# Tuning a nanobody against a 2Fe-2S ferredoxin-type protein

An arginine in a surface loop is the landmark of this site, a positive charge flanked by acidic helices. It belongs to our target, a 2Fe-2S ferredoxin-type domain-containing protein from Pseudomonadota. None of these binders has been made or tested, so every structure and outcome is a computed prediction.

Target sequence: MPRIFFHDSNGERNELDVPVGDSLMEAAMDNGITDIVAECGGACACATCHTYIAEDWFDQLPVMSEMEESLLGVVQERRANSRLACQIKVNAELDGLEVHAADNEN

Starting nanobody: QVQLQESGGGLVQAGGSLRLSCAASGSISNAKEVGWYRQAPGKQRELVAAITSKGRIMYANSVKGRFTISRDNAANTVYLQMNSLKPEDTAVYYCNVLFELRLFNDIEYWGQGTQVTVSS

Predicted structure:
Amino acid sequence: MPRIFFHDSNGERNELDVPVGDSLMEAAMDNGITDIVAECGGACACATCHTYIAEDWFDQLPVMSEMEESLLGVVQERRANSRLACQIKVNAELDGLEVHAADNEN
Amino acid sequence: QVQLQESGGGLVQAGGSLRLSCAASGSISNAKEVGWYRQAPGKQRELVAAITSKGRIMYANSVKGRFTISRDNAANTVYLQMNSLKPEDTAVYYCNVLFELRLFNDIEYWGQGTQVTVSS
Repeated sequence: MPRIFFHDSNGERNELDVPVGDSLMEAAMDNGITDIVAECGGACACATCHTYIAEDWFDQLPVMSEMEESLLGVVQERRANSRLACQIKVNAELDGLEVHAADNEN
Repeated sequence: QVQLQESGGGLVQAGGSLRLSCAASGSISNAKEVGWYRQAPGKQRELVAAITSKGRIMYANSVKGRFTISRDNAANTVYLQMNSLKPEDTAVYYCNVLFELRLFNDIEYWGQGTQVTVSS
């Protein structure tokens, strides 16, 4: 299983073993990372799974869809490395990925 | 501590151009990210363009092909060239510099903002 390092809002680095094909949102929720709210359950209809991707990893992720781009336009504190966790499906090449939870409480 | 001062805003007709500058009081060469945000009245502040520490450039879809971000590390200055301006580009434009502090504590510095008004 690819290993994903998920940093929560408290600065804690969580090591997650993620099945290939699961999203980063599913991984965070399955491991009790409450910073990911996911109000729409991953339907890409809300912006409550906002994350920041480590710079060294950003270009290795699946290309952002137009739908994700639109939702990112309404997240709080969008940065150049913002992605929605529900839109990132884990594959074997993402082993070691570093992710930081954003503030998703709105 | 870094202070940021924007300049170059003003009133321009649609189709026109403006160049914004953001002068920093200290070094920005080690910044994790430098960028421009904008906020129109009654709207949420949105990211317009950014340059990361590795030189990767991001543009909001609404400005791609019209705006160009650049930086001059020796001058501690960030620029935003805005071409083919539209009335919907009307906003206060803010310079932002993000530094990574140890233990995941990033710190942001914001300018006071410069008004850009695009008339139809």

Numbering is sequential along each chain, not by an antibody scheme. Residues belong to the nanobody unless labelled as the target's, and the working design is the best one so far. The landmark, target Arg79, starts out in contact with Glu33, Leu47, Leu98 and Asp106.

## Trial 1

Problem: What does Ser53→Gly/Lys54→Ser do in CDR2?

Solution: The score is essentially unchanged, and the working design stays. Gly53 gives up a marginal contact. Ser54 trades lysine's salt bridge with target Asp56 for a hydrogen bond to target Glu55, which may compensate.

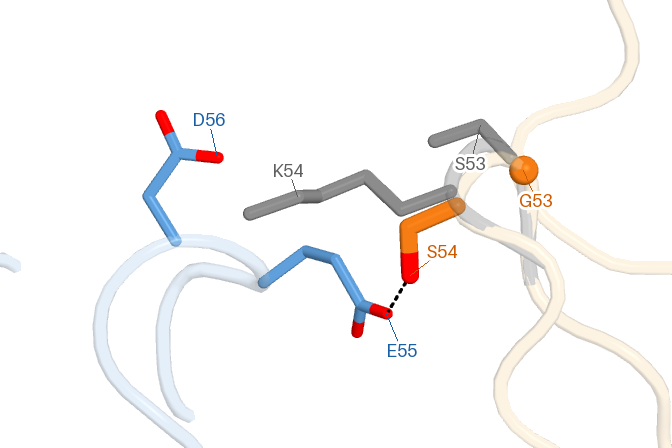
Lys54→Ser/Ser53→Gly near target Glu55 and Asp56, with old side chains gray, new ones orange and target residues blue. Dashes in these pictures mark polar contacts in a single prediction; a bond that most other predictions lack is treated as absent in the text.

## Trial 2

Problem: How does Glu33→Leu/Asp106→Ser, in CDR1 and CDR3, fare?

Solution: It is far inferior by the score, with no reliable binding pose. Glu33 normally rests against target Arg79 and Ala80 and hydrogen-bonds to the latter's backbone, while Asp106 forms a salt bridge with that arginine. Leucine's side chain cannot hydrogen-bond, and serine has no charge.

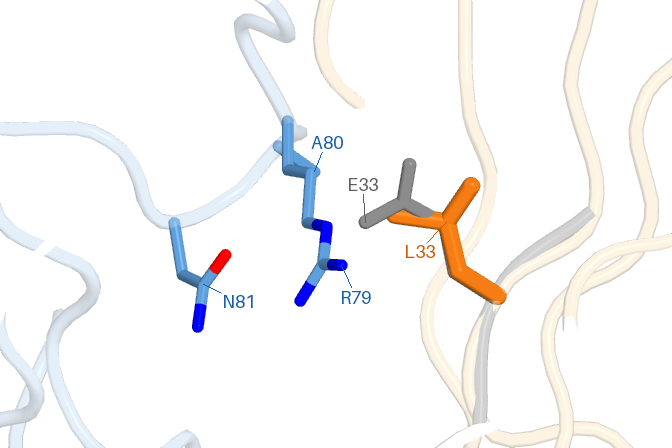
Glu33→Leu, overlaid on the earlier pose, beside target Arg79, Ala80 and Asn81.

## Trial 3

Problem: What follows from Thr52→Leu/Arg56→Lys/Asp106→Tyr?

Solution: By the score, a far inferior design. Leu52 loses threonine's hydrogen bond to target Glu55, and Tyr106 loses the salt bridge to target Arg79. Arg56 reaches both Glu55 and the Ala80 backbone on the target, but lysine, with fewer hydrogen-bond donors, pairs with target Asp59 instead. Glu33 also loses its hold.

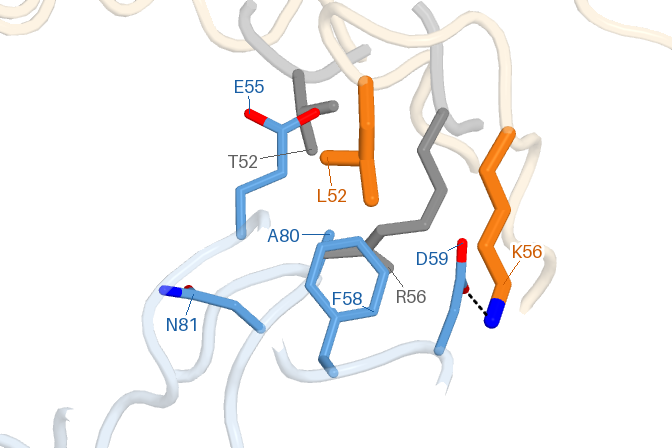
Arg56→Lys/Thr52→Leu among target Glu55, Phe58, Asp59, Ala80 and Asn81.

## Trial 4

Problem: Does Leu98→Asp/Phe104→Leu improve CDR3?

Solution: No, it is inferior by the score. Asp98 replaces packing against target Arg79 with a salt bridge, and Leu104 touches target Gly11 where phenylalanine met target His100. The new charge pair may not repay the lost nonpolar contact.

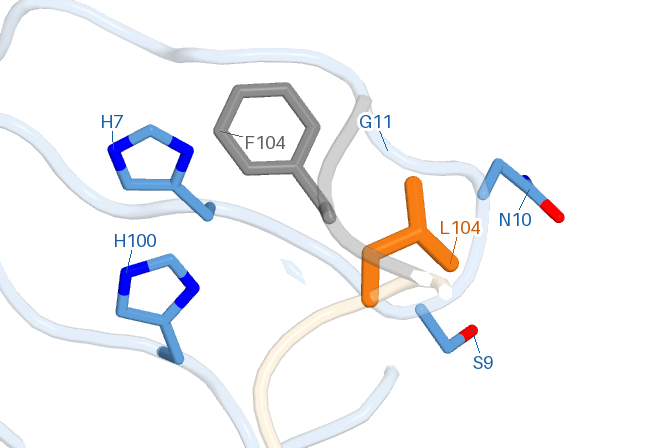
Phe104→Leu near target His7, Ser9, Asn10, Gly11 and His100.

## Trial 5

Problem: How does Glu33→Asn/Asp106→Glu compare?

Solution: The score marks it far inferior, and its pose is uncertain. Position 106 stays acidic, which casts suspicion on Asn33, perhaps too short and neutral for the target's Arg79 loop.

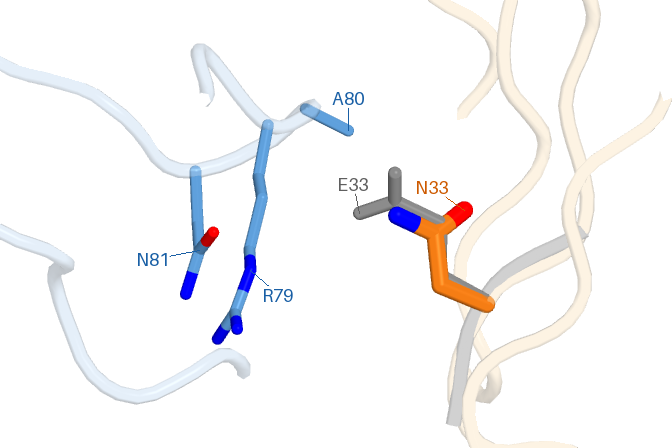
Glu33→Asn, overlaid on the earlier pose, with target Arg79, Ala80 and Asn81.

## Trial 6

Problem: What about Glu33→Arg/Lys54→Arg/Phe104→Met, one mutation per CDR?

Solution: This variant is far inferior by the score and has no dependable pose. Arg54 keeps its charge, but Met104 drops an aromatic ring, and Arg33 would face target Arg79, where repulsion is likely.

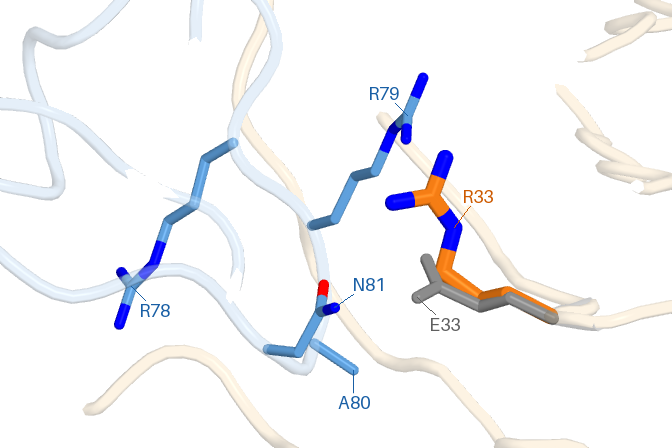
Glu33→Arg, overlaid on the earlier pose, near target Arg78, Arg79, Ala80 and Asn81.

## Trial 7

Problem: Can CDR2 be trimmed with Ala50→Gly/Thr52→Ser?

Solution: The result is far inferior by the score, with no trustworthy pose. Ala50 only grazes target Ala80, while Thr52 both hydrogen-bonds to and packs against target Glu55. Serine keeps the hydroxyl, so the missing methyl groups or a looser backbone may be responsible.

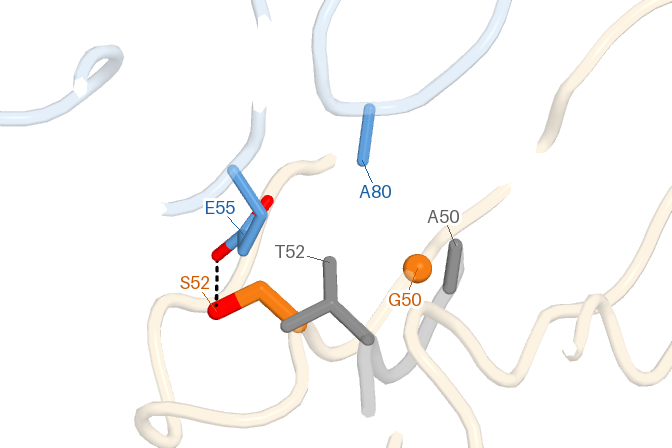
Thr52→Ser/Ala50→Gly beside target Glu55 and Ala80.

## Trial 8

Problem: What comes of Met58→His/Asn105→Val, in CDR2 and CDR3?

Solution: It is superior by the score and becomes the working design. His58 only brushes target Arg78 and Ala80, where methionine packed, and position 105 makes no lasting contact either way. However, Leu103 now meets target Glu98, and Phe104 spreads onto target Tyr52 and Ile53. Branched Val105 may shape the loop to present these neighbours.

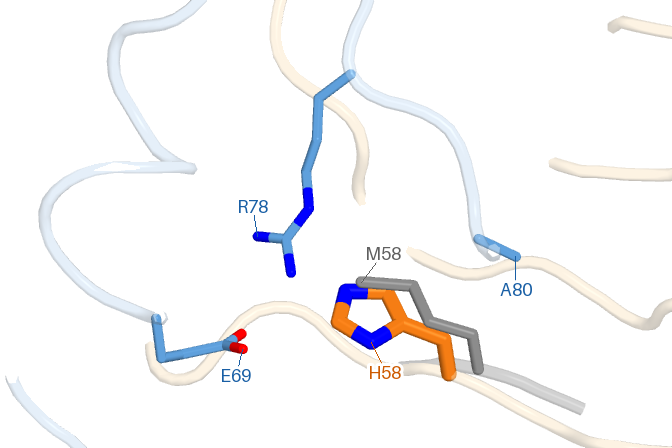
Met58→His near target Glu69, Arg78 and Ala80.

## Trial 9

Problem: Where does Lys32→Asp/Asp106→Pro, in CDR1 and CDR3, stand?

Solution: The score rates it inferior. Asp32 loses a faint contact with target Asn81, and Pro106 gives up the salt bridge to target Arg79. Leu103 leaves target Glu98, and Phe104 slips toward target Asn10 and Gly11. Either mutation could be responsible.

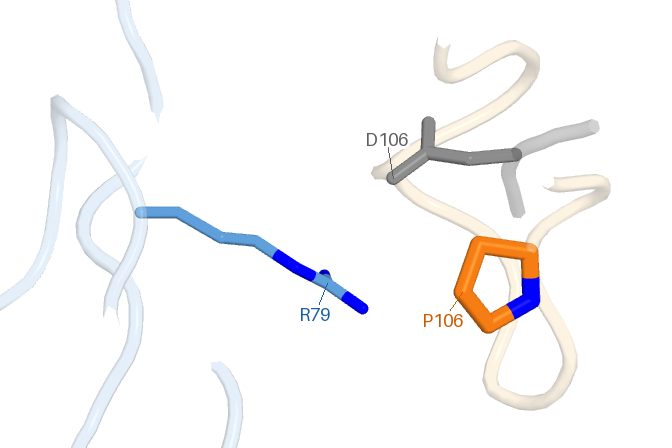
Asp106→Pro beside target Arg79.

## Trial 10

Problem: What happens with Glu33→Asp/Lys54→His/Phe104→Asn?

Solution: It proves far inferior by the score, and no pose is convincing. Asp33 keeps the charge but shortens the reach, and His54 is a weak partner for target Asp56. Small, polar Asn104 probably cannot cover the strand surface under phenylalanine, which spans target His7, Tyr52 to Ala54, and Glu98 to His100.

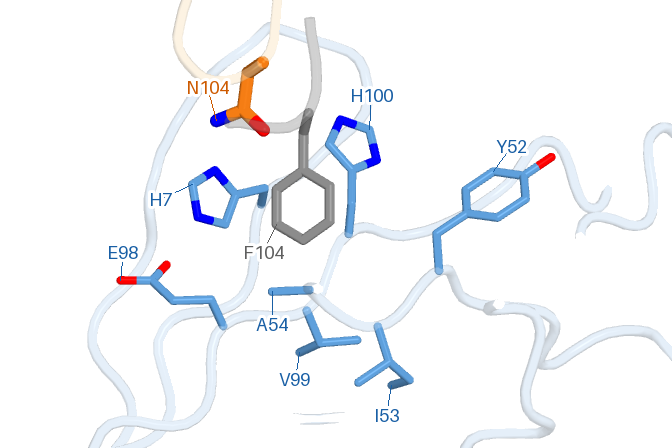
Phe104→Asn, overlaid on the earlier pose, among target His7, Tyr52, Ile53, Ala54, Glu98, Val99 and His100.

## Trial 11

Problem: How does the pairing Lys32→Asp/Lys54→Ser do?

Solution: This one is inferior by the score. Ser54 again swaps its salt bridge for a hydrogen bond to target Glu55, and Phe104 loses part of its patch. Since Ser54 was tolerated in trial 1, Asp32 is the likelier culprit, perhaps because it adds negative charge near an acidic surface.

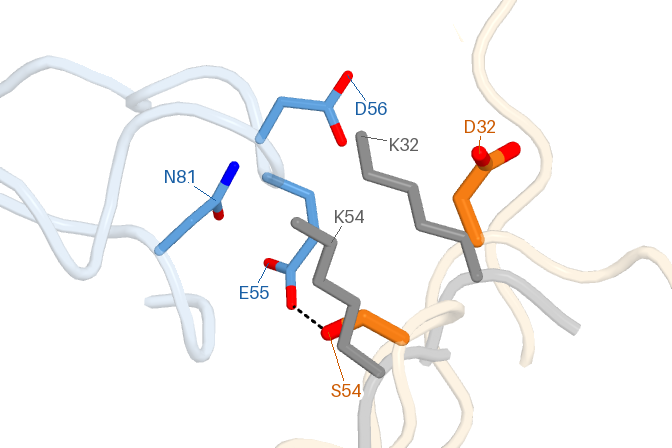
Lys54→Ser/Lys32→Asp with target Glu55, Asp56 and Asn81.

## Trial 12

Problem: What is the effect of Arg56→Ile/Phe104→His?

Solution: The variant scores as far inferior and cannot be placed reliably. Isoleucine cannot reproduce arginine's bonds to target Glu55 and Ala80. Histidine keeps a ring at 104, but a smaller, more polar one that may suit the strand surface poorly.

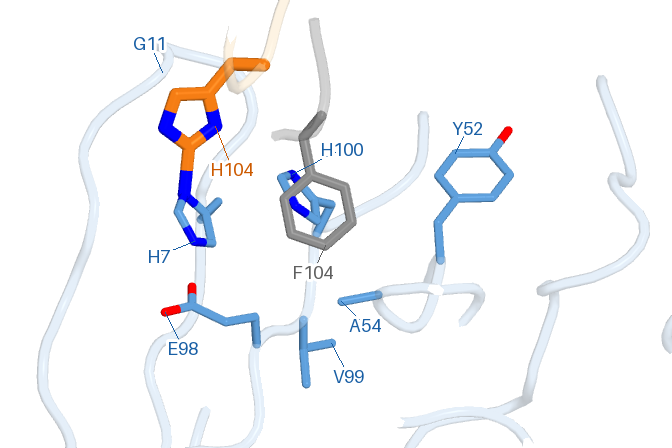
Phe104→His near target His7, Gly11, Tyr52, Ala54, Glu98, Val99 and His100.

## Trial 13

Problem: How does CDR3 take Leu98→Ala/Phe104→Tyr?

Solution: By the score it is far inferior. Ala98 hardly reaches target Arg79, and Tyr104 retains only target His7 and His100 from the broad patch. The added hydroxyl may keep the ring from settling in.

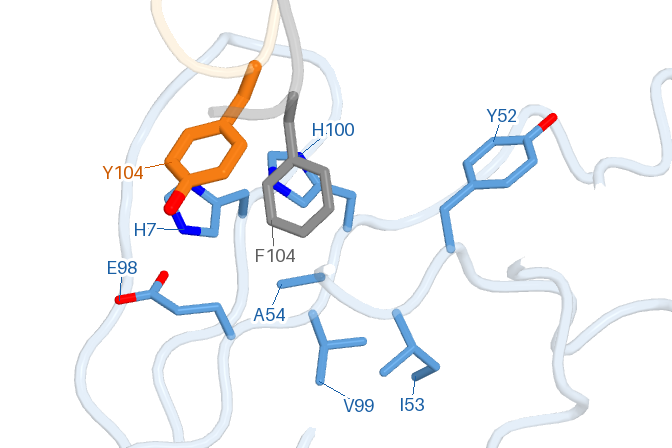
Phe104→Tyr among target His7, Tyr52, Ile53, Ala54, Glu98, Val99 and His100.

## Trial 14

Problem: What does His58→Met/Asp106→Pro/Glu108→Gln do across CDR2 and CDR3?

Solution: The score finds it superior, and it becomes the working design. Met58 again packs against target Arg78 and Ala80, and Gln108 removes a negative charge near target Glu77. Glu33 regains contact with target Arg79, and framework Lys64 pairs with target Glu69. No mutation can take sole credit, but the salt bridge surrendered by Pro106 appears dispensable.

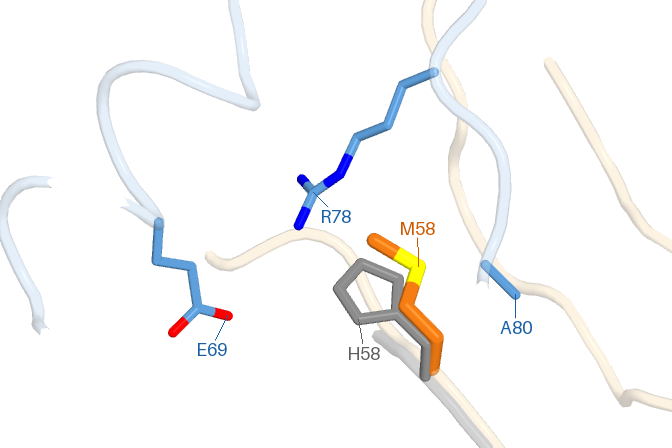
His58→Met near target Glu69, Arg78 and Ala80.

## Trial 15

Problem: How does CDR2 respond to Thr52→Asn/Tyr59→Trp?

Solution: The design is far inferior by the score. Asn52 loses the hydrogen bond to target Glu55, and Trp59 adds only a glancing contact with target Glu69. Arg56 switches from target Glu55 to Asp59, as Lys56 did in trial 3, suggesting that threonine helps organize this cluster.

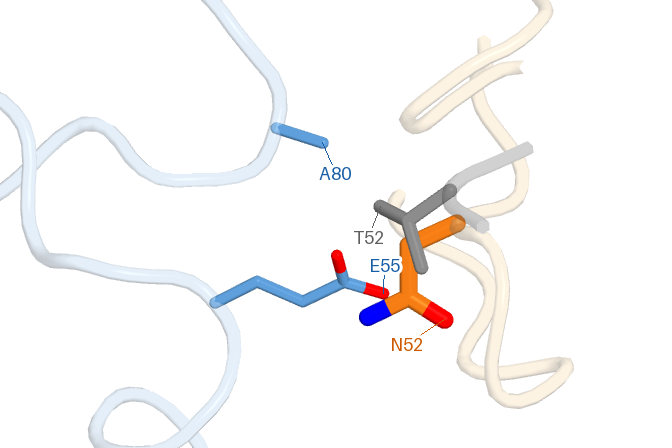
Thr52→Asn beside target Glu55 and Ala80.

## Trial 16

Problem: What results from Arg56→Val/Leu103→Lys?

Solution: A far inferior score, without a credible pose. Lys103 could in principle pair with target Glu98, where leucine packs. Valine, though, lacks arginine's charge for target Glu55 and probably its reach to target Phe58.

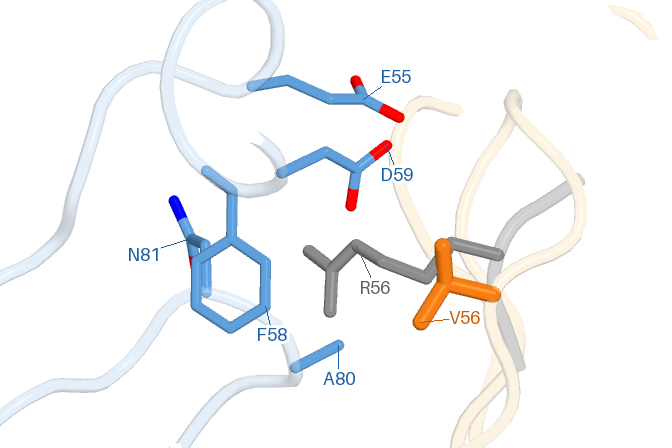
Arg56→Val among target Glu55, Phe58, Asp59, Ala80 and Asn81.

## Trial 17

Problem: How does Ala50→Pro/Arg56→Gln/Leu103→Phe compare?

Solution: It ranks as far inferior by the score, its pose unresolved. Gln56 can hydrogen-bond but cannot form the salt bridge to target Glu55. Pro50 may also distort its strand, and Phe103 adds bulk near target Glu98.

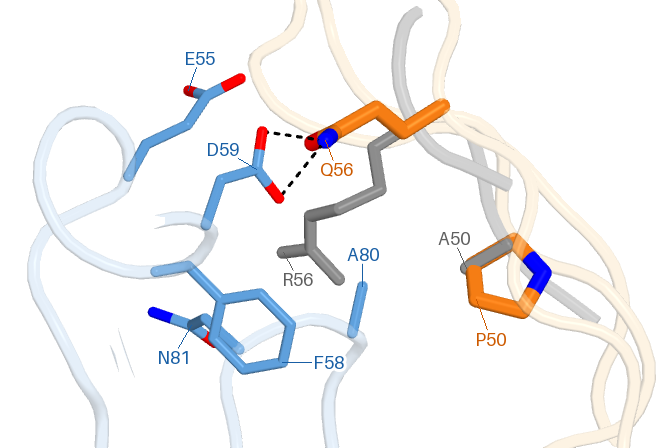
Arg56→Gln/Ala50→Pro near target Glu55, Phe58, Asp59, Ala80 and Asn81.

## Trial 18

Problem: What does Glu33→Ser/Tyr59→Ala do in CDR1 and CDR2?

Solution: By the score the pair is far inferior, and no firm pose emerges. Tyr59 has no lasting target contact, so the likelier cause is the loss of glutamate's hold on target Arg79 and Ala80.

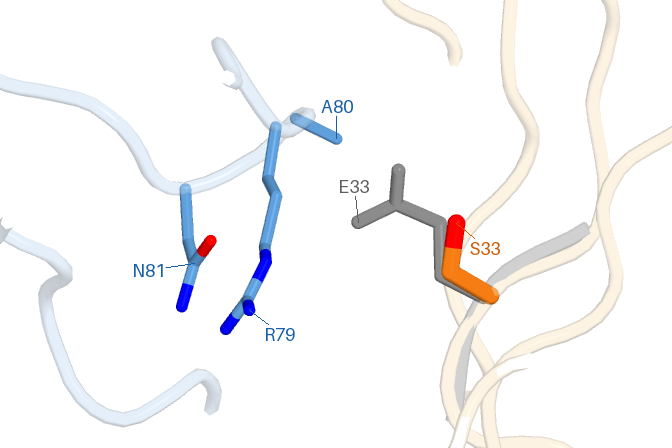
Glu33→Ser, overlaid on the earlier pose, beside target Arg79, Ala80 and Asn81.

## Trial 19

Problem: How does Ser53→Thr/Lys54→Val/Phe104→Tyr fare?

Solution: It comes out far inferior by the score. Thr53 changes little, and Val54 loses the salt bridge to target Asp56. Tyr104 again keeps only target His7 and His100, and Leu103 leaves target Glu98. The repeat of trial 13 points toward the tyrosine.

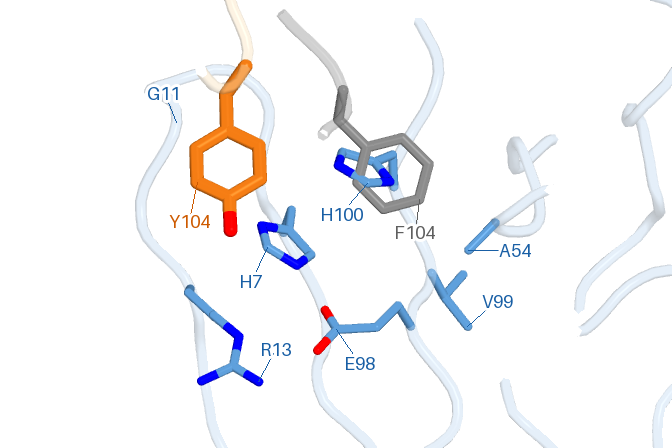
Phe104→Tyr near target His7, Gly11, Arg13, Ala54, Glu98, Val99 and His100.

## What this target wants

The best design comes from trial 14 and carries Asn105→Val/Asp106→Pro/Glu108→Gln. It is far superior to the start by the score, with a confidently predicted interface.

Final nanobody: QVQLQESGGGLVQAGGSLRLSCAASGSISNAKEVGWYRQAPGKQRELVAAITSKGRIMYANSVKGRFTISRDNAANTVYLQMNSLKPEDTAVYYCNVLFELRLFVPIQYWGQGTQVTVSS

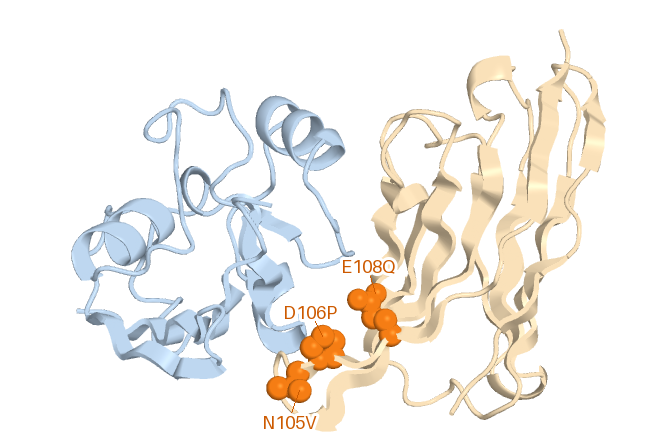
The final complex, with the target pale blue, the nanobody pale orange and side chains that differ from the start as orange spheres.

Because mutations always came in groups, the lessons are inferences. At the target's Arg78–Ala80 loop, the predictions favor Glu33 for its reach and backbone hydrogen bond, with Leu47, Met58 and Leu98 supplying nonpolar packing and Tyr37 another backbone bond. Around target Glu55, they favor Thr52 for its hydroxyl and methyl and Arg56 for its charge and multiple donors. Lys54 suits target Asp56, though serine can be tolerated.

On the target's strands, they favor the plain aromatic ring of Phe104 beside Leu103, followed by Val105, Pro106 and neutral Gln108. They disfavor aspartate at 32 and every tried replacement of Glu33, Thr52, Arg56, Leu98 or Phe104, even close chemical relatives.